Swapping residues in a nanobody against a ParB-like nuclease domain protein

The target was a ParB-like nuclease domain protein: MSFPPVLPNAKGAPVLWDPRQLISSFEDGNEHGWHEELQFLWFDDRERTMKLLDEVGNVGRIMEPVTVGHDRRVWDGHHRIAVALALSLPVPVVFAEEQEPSE

The starting nanobody, numbered sequentially along its chain, was: QVQLQESGGGLVQAGGSLRLSCTTSGFSFRFYAMSWFRQAPGEEREFVGEIIGGGRGTRYADSVKGRFTISRDNAKNTFYLQMNSLKTEDTAVYYCARNPEGGFSSNEEDYDPWGQGTQVTVSS

The predicted pose of the binder on its target:
């Protein structure tokens, strides 16, 4: 599987989110804005994004949770969000615990 | 074709300062978080700090907080580690690495590719 690992300090069972609500509620991990991030994923990082699209299309759901950090940014799962938007699939989400490295 | 190259290492006395650079090519640099790691002889590779693609967010290991500062120049595809108040325990090979996911991570498996490293030696 080519999915990135979940951050080790995440806790709780994942909660399913509508991907449109997810990107309206949280910023992308690099703070470029979701418009630019999604454009990058589909055009500049196309091979990886298209591979994930095919894999998720075959399974029918997003398996690995997206991680949202305490800073209200997505820490992990940008490709999964992009694919979920394209396929209209719910996204499992976990939130990083308060014990994340502070610095 | 993706390449990272560190520079700026050398010998410096304790209490001194040194600035490392990581010059990159072959990818859309501004969309990636970039990190510094270091490895002393016989030790595991240790996270030093990370800067997000937009340049506004940074995170540092506790051992360097307040002494080291990461910055980036997206126009030059380069990011930097400014090291102040250096200690002998900062002696290590310093590596730059790209985080394709954009979130802060201290897990070296999340990084690809890596630079070849630059030696920093802090003498007492």
């Amino acid at each position: 599987m080519s999915f990135p690992p979940v951050l080790p300090n995440a806790k709780g069972a994942p909660v399913l989110w509508d991907p449109r609500q997810l990107i309206s509620s949280f910023e992308d991990g690099n703070e470029h804005g979701w418009h630019e991030e999604l454009q990058f994923l589909w055009f500049d990082d196309r091979e990886r994004t298209m591979k994930l699209l095919d894999e998720v299309g075959n399974v029918g759901r997003i398996m690995e949770p997206v991680t949202v950090g305490h800073d209200r940014r997505v820490w992990d799962g940008h490709h999964r969000i992009a694919v979920a938007l394209a396929l209209s699939l719910p996204v499992p989400v976990v939130f990083a615990e308060e014990q994340e490295p502070s610095e | 074709q993706v390449q990272l190259q560190e520079s700026g290492g050398g010998l410096v006395q304790a209490g001194g300062s040194l600035r490392l650079s990581c010059t990159t090519s072959g990818f859309s640099f501004r969309f990636y978080a970039m990190s510094w790691f270091r490895q002393a002889p016989g030790e595991e590779r240790e996270f030093v700090g990370e800067i997000i693609g937009g340049g506004r967010g940074t995170r540092y290991a506790d051992s360097v907080k307040g002494r080291f500062t990461i910055s980036r120049d997206n126009a030059k595809n380069t990011f930097y580690l400014q090291m102040n108040s250096l200690k002998t325990e900062d002696t290590a090979v310093y590596y730059c690495a790209r985080n394709p996911e954009g979130g802060f991570s201290s897990n070296e498996e999340d990084y690809d590719p890596w630079g070849q490293g630059t030696q920093v030696t802090v003498s007492s």

All structures and binding outcomes described here were predicted by computation, and none was measured.

The first candidate carried Y32R in the nanobody's CDR1 loop, and it ranked higher than the start. The starting design could not be placed reliably on the target, but now R32 formed a salt bridge with target E37 and lay against target F40, both helical residues. Arginine probably suited this spot by offering a positive tip to the acid and a long stem to the ring. This candidate became the baseline.

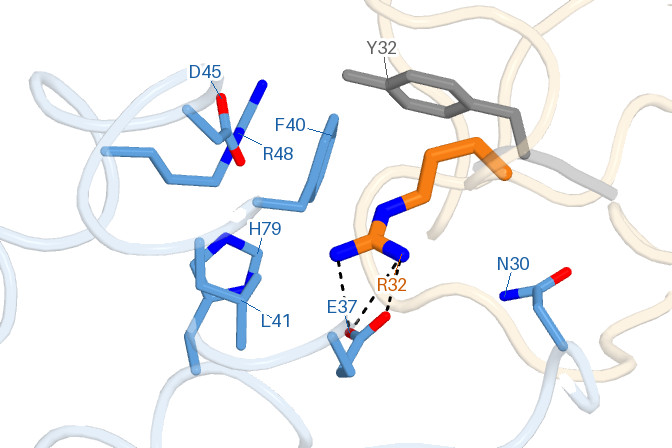
Y32R near target E37 and F40, with the old side chain gray, the new one orange and target residues blue. Here and below, any dashes link polar atoms that lie close in one sampled model; some don't hold up in repeat predictions, and the text doesn't count them.

R32H/D112R, spanning CDR1 and CDR3, ranked far lower than the baseline and was dropped. No dependable binding arrangement emerged. Histidine is shorter than arginine and mostly neutral, so it would struggle to keep the bridge to target E37. Binder D112 had made no lasting target contact, although reversing its charge may also have mattered.

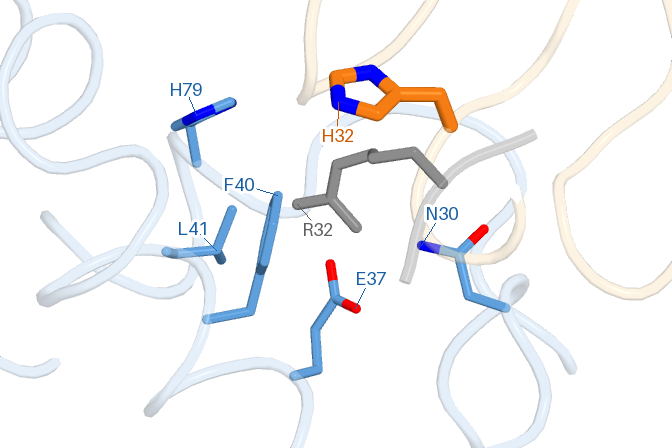
R32H beside target E37, F40 and L41.

With R98E in CDR3, the design was inferior by the score, and the baseline stood. Binder R98 had sat near the like-charged target R48, so an acid might have turned repulsion into attraction. Instead the docking became uncertain, a result the contacts did not explain.

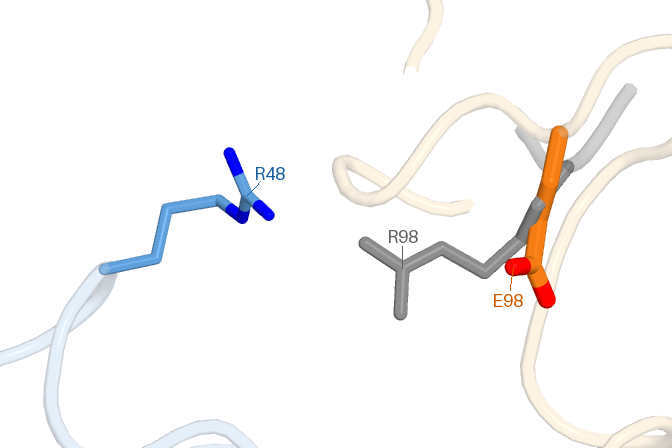
R98E with target R48.

F104W, also in CDR3, ranked about level with the baseline and was not adopted. Phenylalanine had rested on target W75, and tryptophan reached target R73 as well. There was apparently room for a larger ring, but the extra contact brought no clear benefit.

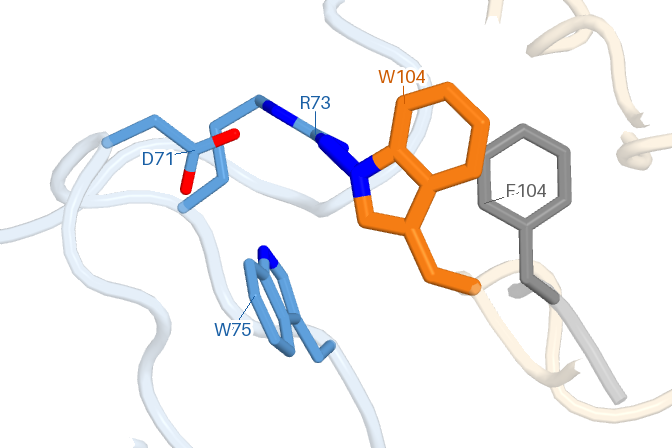
F104W alongside target D71, R73 and W75.

The CDR1 swap R32G was far inferior by the score, so arginine stayed. Glycine had no side chain to pair with target E37 or cover target F40, and the complex could no longer be modelled with confidence. Added loop flexibility may have compounded the loss.

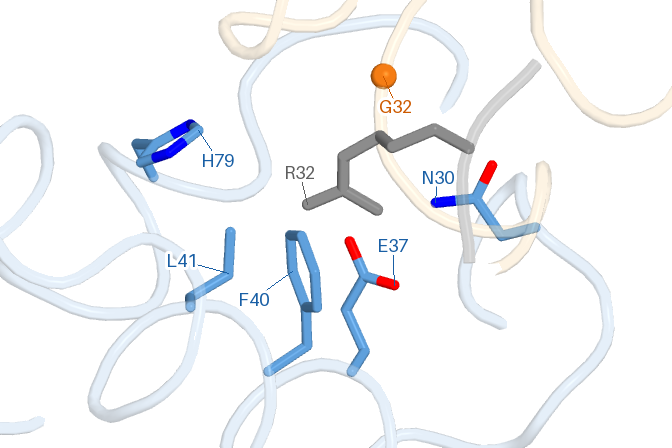
R32G near target E37, F40 and L41.

F104N/S106E changed CDR3 in two places and ranked far lower. The nanobody's position became unreliable, and neither swap was kept. Small, polar asparagine would be a poor substitute for the ring against target W75. Binder S106 had no persistent partner, but a new negative charge might also have been unwelcome near this acidic target.

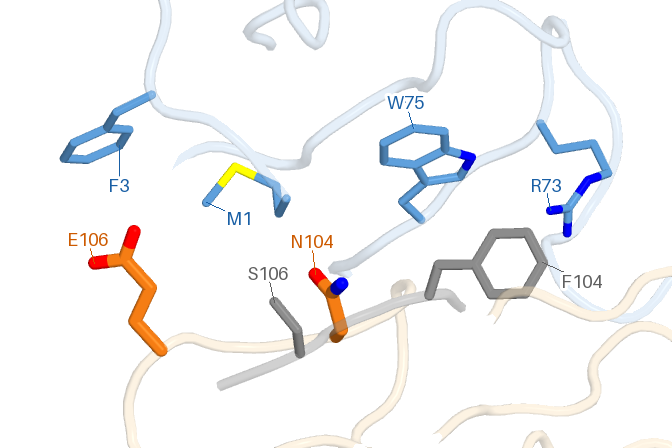
F104N/S106E overlaid on the earlier design's pose, with target M1, F3, R73 and W75.

A candidate with F104I alone ranked far below the baseline and was discarded. It too lacked a trustworthy placement. Since isoleucine is hydrophobic and tryptophan had been tolerated, the surface at target W75 seemed to need a flat aromatic face, with hydrophobicity alone insufficient.

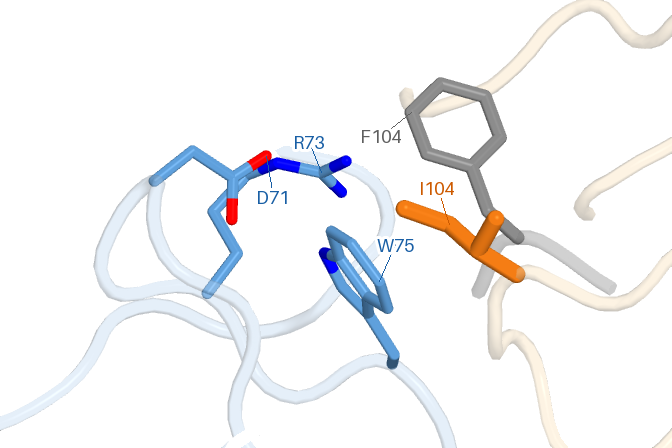
F104I overlaid on the earlier design's pose, with target D71, R73 and W75.

In CDR2, R56K/G57R proved superior by the score. Binder R56 had formed a salt bridge with target E31, which K56 only grazed. Position 57, previously without a stable contact, now bridged to both target E31 and D71 and lay along target R73. Reaching both loop acids plausibly outweighed the like charge of R73, although the two swaps were not separated here. Both joined Y32R in the baseline.

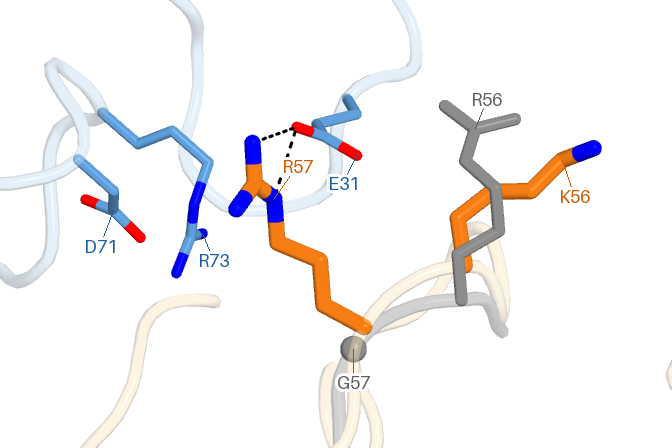
R56K/G57R with target E31, D71 and R73.

R59K, further along CDR2, left the ranking essentially unchanged and was not carried forward. Neither side chain held a consistent target contact. Elsewhere, hydrogen bonds from binder E101 to the backbone of target G77 and H78 disappeared, as did one from the binder's G102 backbone to target N30, suggesting that these bonds were dispensable.

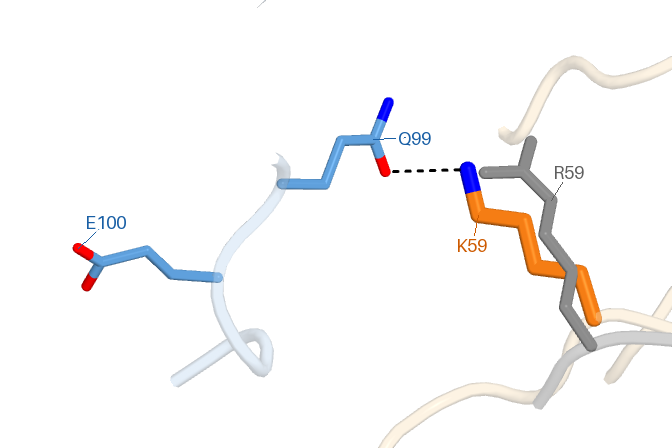
R59K near target Q99 and E100.

The CDR3 swap G103T ranked far higher and entered the baseline. Glycine had made a backbone-to-backbone hydrogen bond with target W75. Threonine kept it, nestled against target G29, and added hydrogen bonds to target R73 and the W75 backbone. Its small branched side chain, bearing a methyl and a hydroxyl, seemed well matched to this meeting of target loops. Binder R57 also settled against target D71, while binder E101 traded hydrogen bonds with target G77, H78 and H79 for close contact and a salt bridge with target R48.

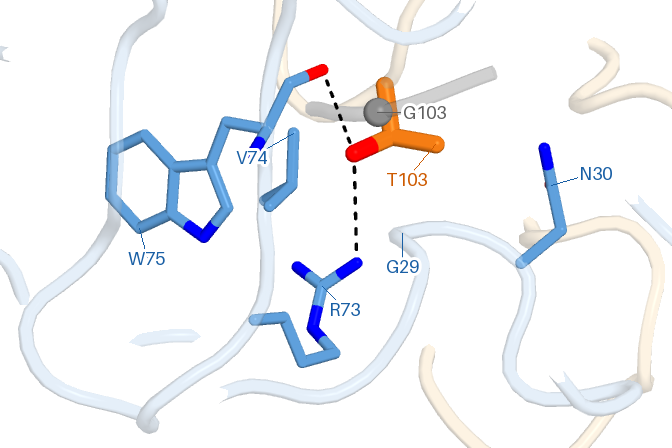
G103T among target G29, R73 and W75.

G53Q/G54S in CDR2 was much inferior by the score, and the glycines were retained. Both had hydrogen-bonded to target N30 through their backbones. The replacements still bonded to N30, but in CDR1, binder S28 lost target F40 and D44, and binder F31 lost target E36. Side chains in this tight stretch may have nudged CDR1 away from the helix.

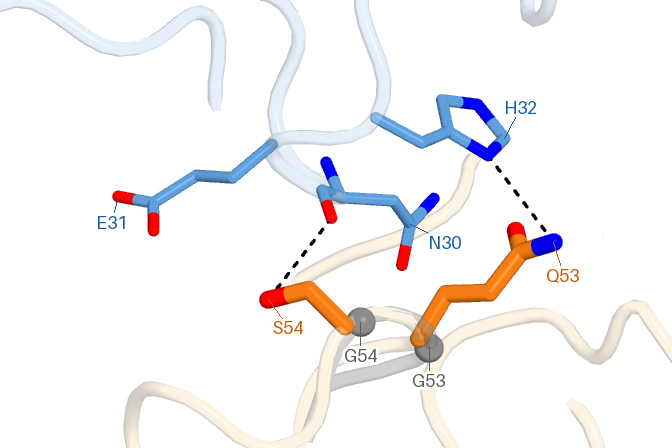
G53Q/G54S beside target N30, E31 and H32.

Pairing CDR1 and CDR3 swaps in R32M/R98W gave a far lower rank, leaving the baseline in place. No convincing complex was predicted. Methionine could in principle cover target F40 but could not form a salt bridge with target E37, while tryptophan added bulk near target R48. Either change could have been responsible.

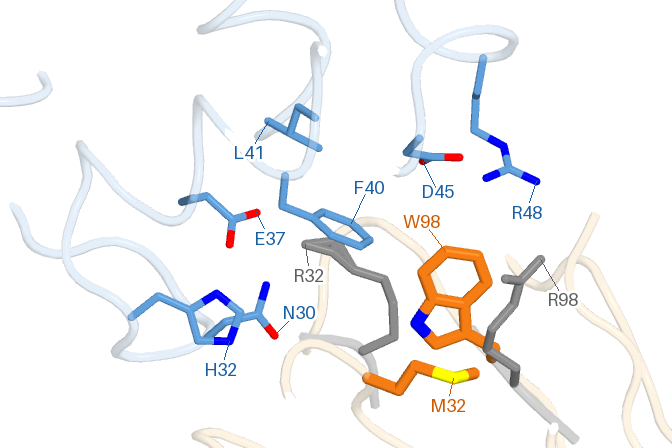
R32M/R98W with target E37, F40 and R48.

R32Y/R57G restored two starting residues, in CDR1 and CDR2, and ranked far lower. Binder Y32 still met target F40 but made no bridge to E37, and G57 gave up the contacts with target E31, D71 and R73. Binder A33 also lost its backbone bond to target N30, and binder P100 left target R48. Losing salt bridges in two loops was the likely cost, and both arginines stayed.

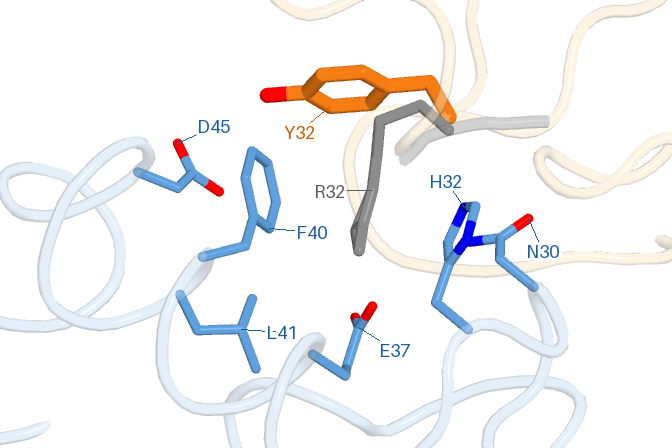
R32Y near target N30, E37 and F40.

The candidate with F31N/R98K, in CDR1 and CDR3, was far inferior by the score and was set aside. Its binding geometry was unresolved. Binder F31 had fitted against target H32, E36 and F40 while its backbone bonded to target N30. Asparagine probably could not fill that space, though the charge-preserving swap at binder position 98 could not be ruled out.

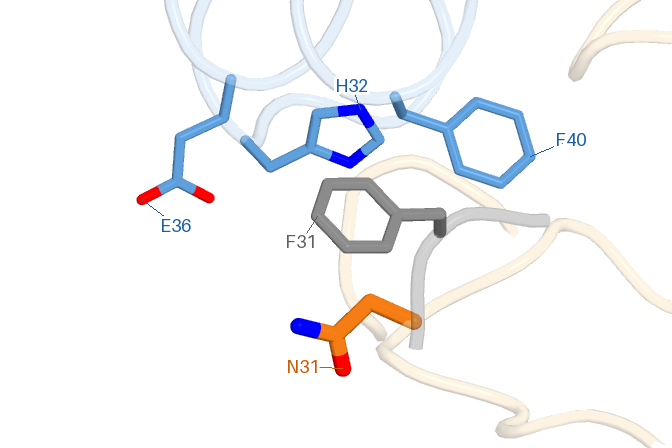
F31N overlaid on the earlier design's pose, with target H32, E36 and F40.

R30G in CDR1 ranked much lower, so the baseline held. The salt bridge to target E36 vanished, leaving only a glancing contact with target H32. Binder S28 also parted from target F40 and D44, and binder F31 lost its backbone bond to target N30. The arginine thus appeared to help hold the surrounding loop against the target.

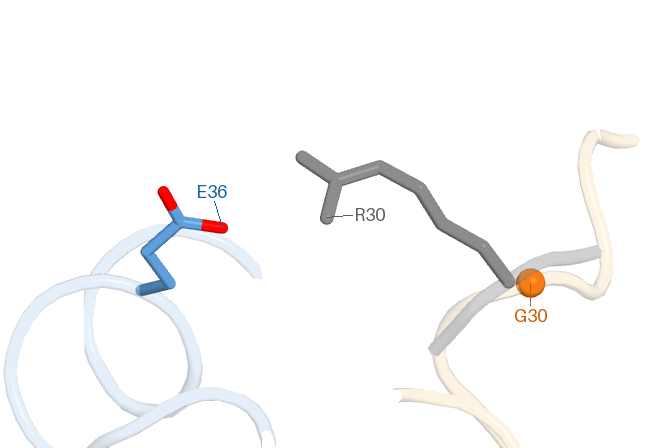
R30G with target E36.

I52V/T58N, both in CDR2, was inferior by the score and was not kept. Isoleucine had touched target N30 and E31, whereas the shorter valine reached only E31. Neither residue at binder position 58 engaged the target steadily, so the lost packing was a plausible cause, though not an isolated one.

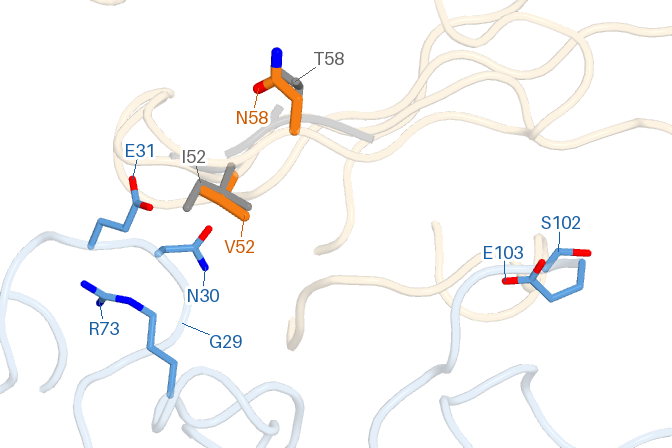
I52V/T58N near target G29, N30, E31 and R73.

F31W/G54L enlarged residues in CDR1 and CDR2 and ranked far lower. The nanobody shifted on the target. Binder W31 still contacted target H32, E36 and F40, but its backbone bond moved from target N30 to H32, and binder L54 lost the bond to N30 and merely brushed target E31. Binder S28 and A33 lost contacts too, which new ones from binder R32 and R57 evidently did not offset. The added bulk may have displaced the loops, and both swaps were rejected.

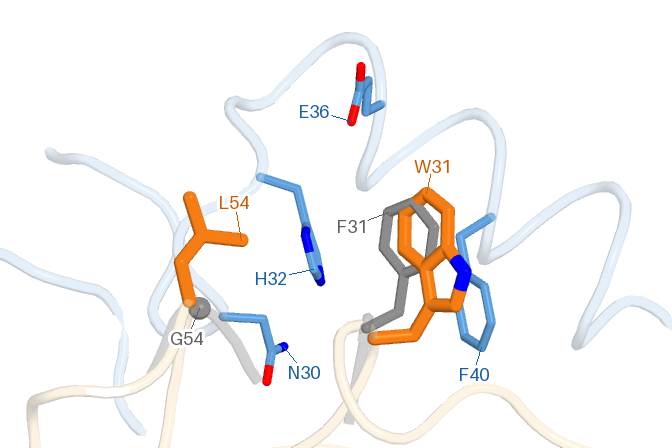
F31W/G54L with target N30, H32, E36 and F40.

On its own, the CDR1 swap R32Y ranked lower than the baseline and was not adopted. Tyrosine kept the contact with target F40 but lacked the bridge to E37. Binder R30 gained contact with target H32, while binder S28, P100 and E101 lost contacts with target F40, R48 and H78, respectively. The drop was smaller than with R32Y/R57G, implying that binder R57 made a contribution of its own.

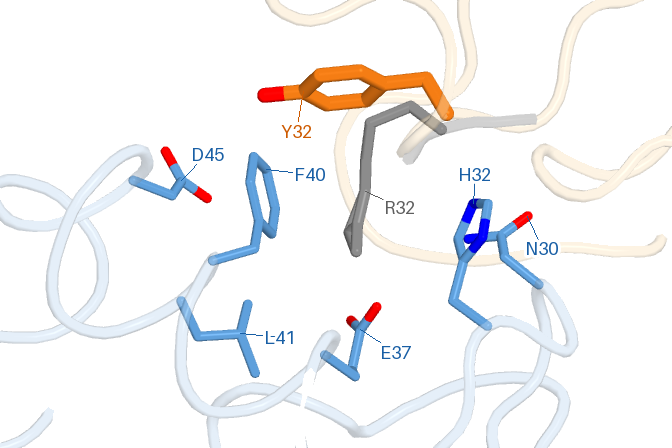
R32Y beside target H32, E37 and F40.

The best design overall carried Y32R/R56K/G57R/G103T. It ranked far higher than the start, and its interface was predicted with moderate confidence.

Its sequence was: QVQLQESGGGLVQAGGSLRLSCTTSGFSFRFRAMSWFRQAPGEEREFVGEIIGGGKRTRYADSVKGRFTISRDNAKNTFYLQMNSLKTEDTAVYYCARNPEGTFSSNEEDYDPWGQGTQVTVSS

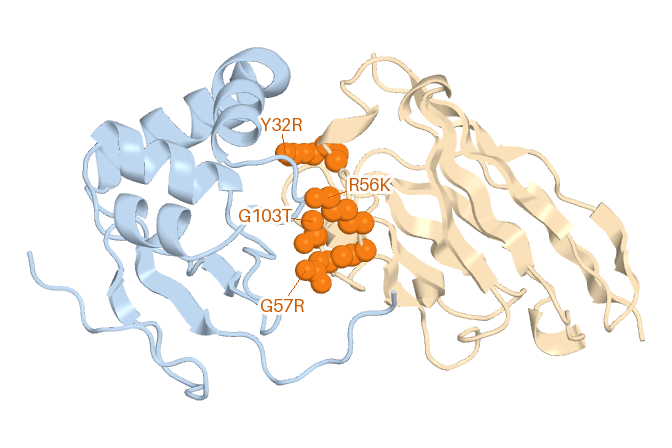
The whole final complex, with the target pale blue, the binder pale orange and side chains that differ from the start as orange spheres.

Against this target, the predictions favored long positive side chains placed at particular acids: binder R30 at target E36, R32 at target E37, and R57 at target E31 and D71. In CDR3 they favored a small hydrogen-bonding threonine at binder position 103, against target G29, R73 and W75, followed by an aromatic ring at 104 on target W75. The best design also kept binder F31 against target H32, E36 and F40, and binder I52, G53 and G54 close around target N30, although those positions were tested only in paired swaps.

The predictions argued against removing those arginines, putting a nonaromatic residue at binder position 104 or, less certainly, adding bulk at glycines 53 and 54. Apparent charge clashes were a poor guide to what needed changing: binder R57 sat beside target R73 in the best design, and every candidate that replaced binder R98, near target R48, ranked lower.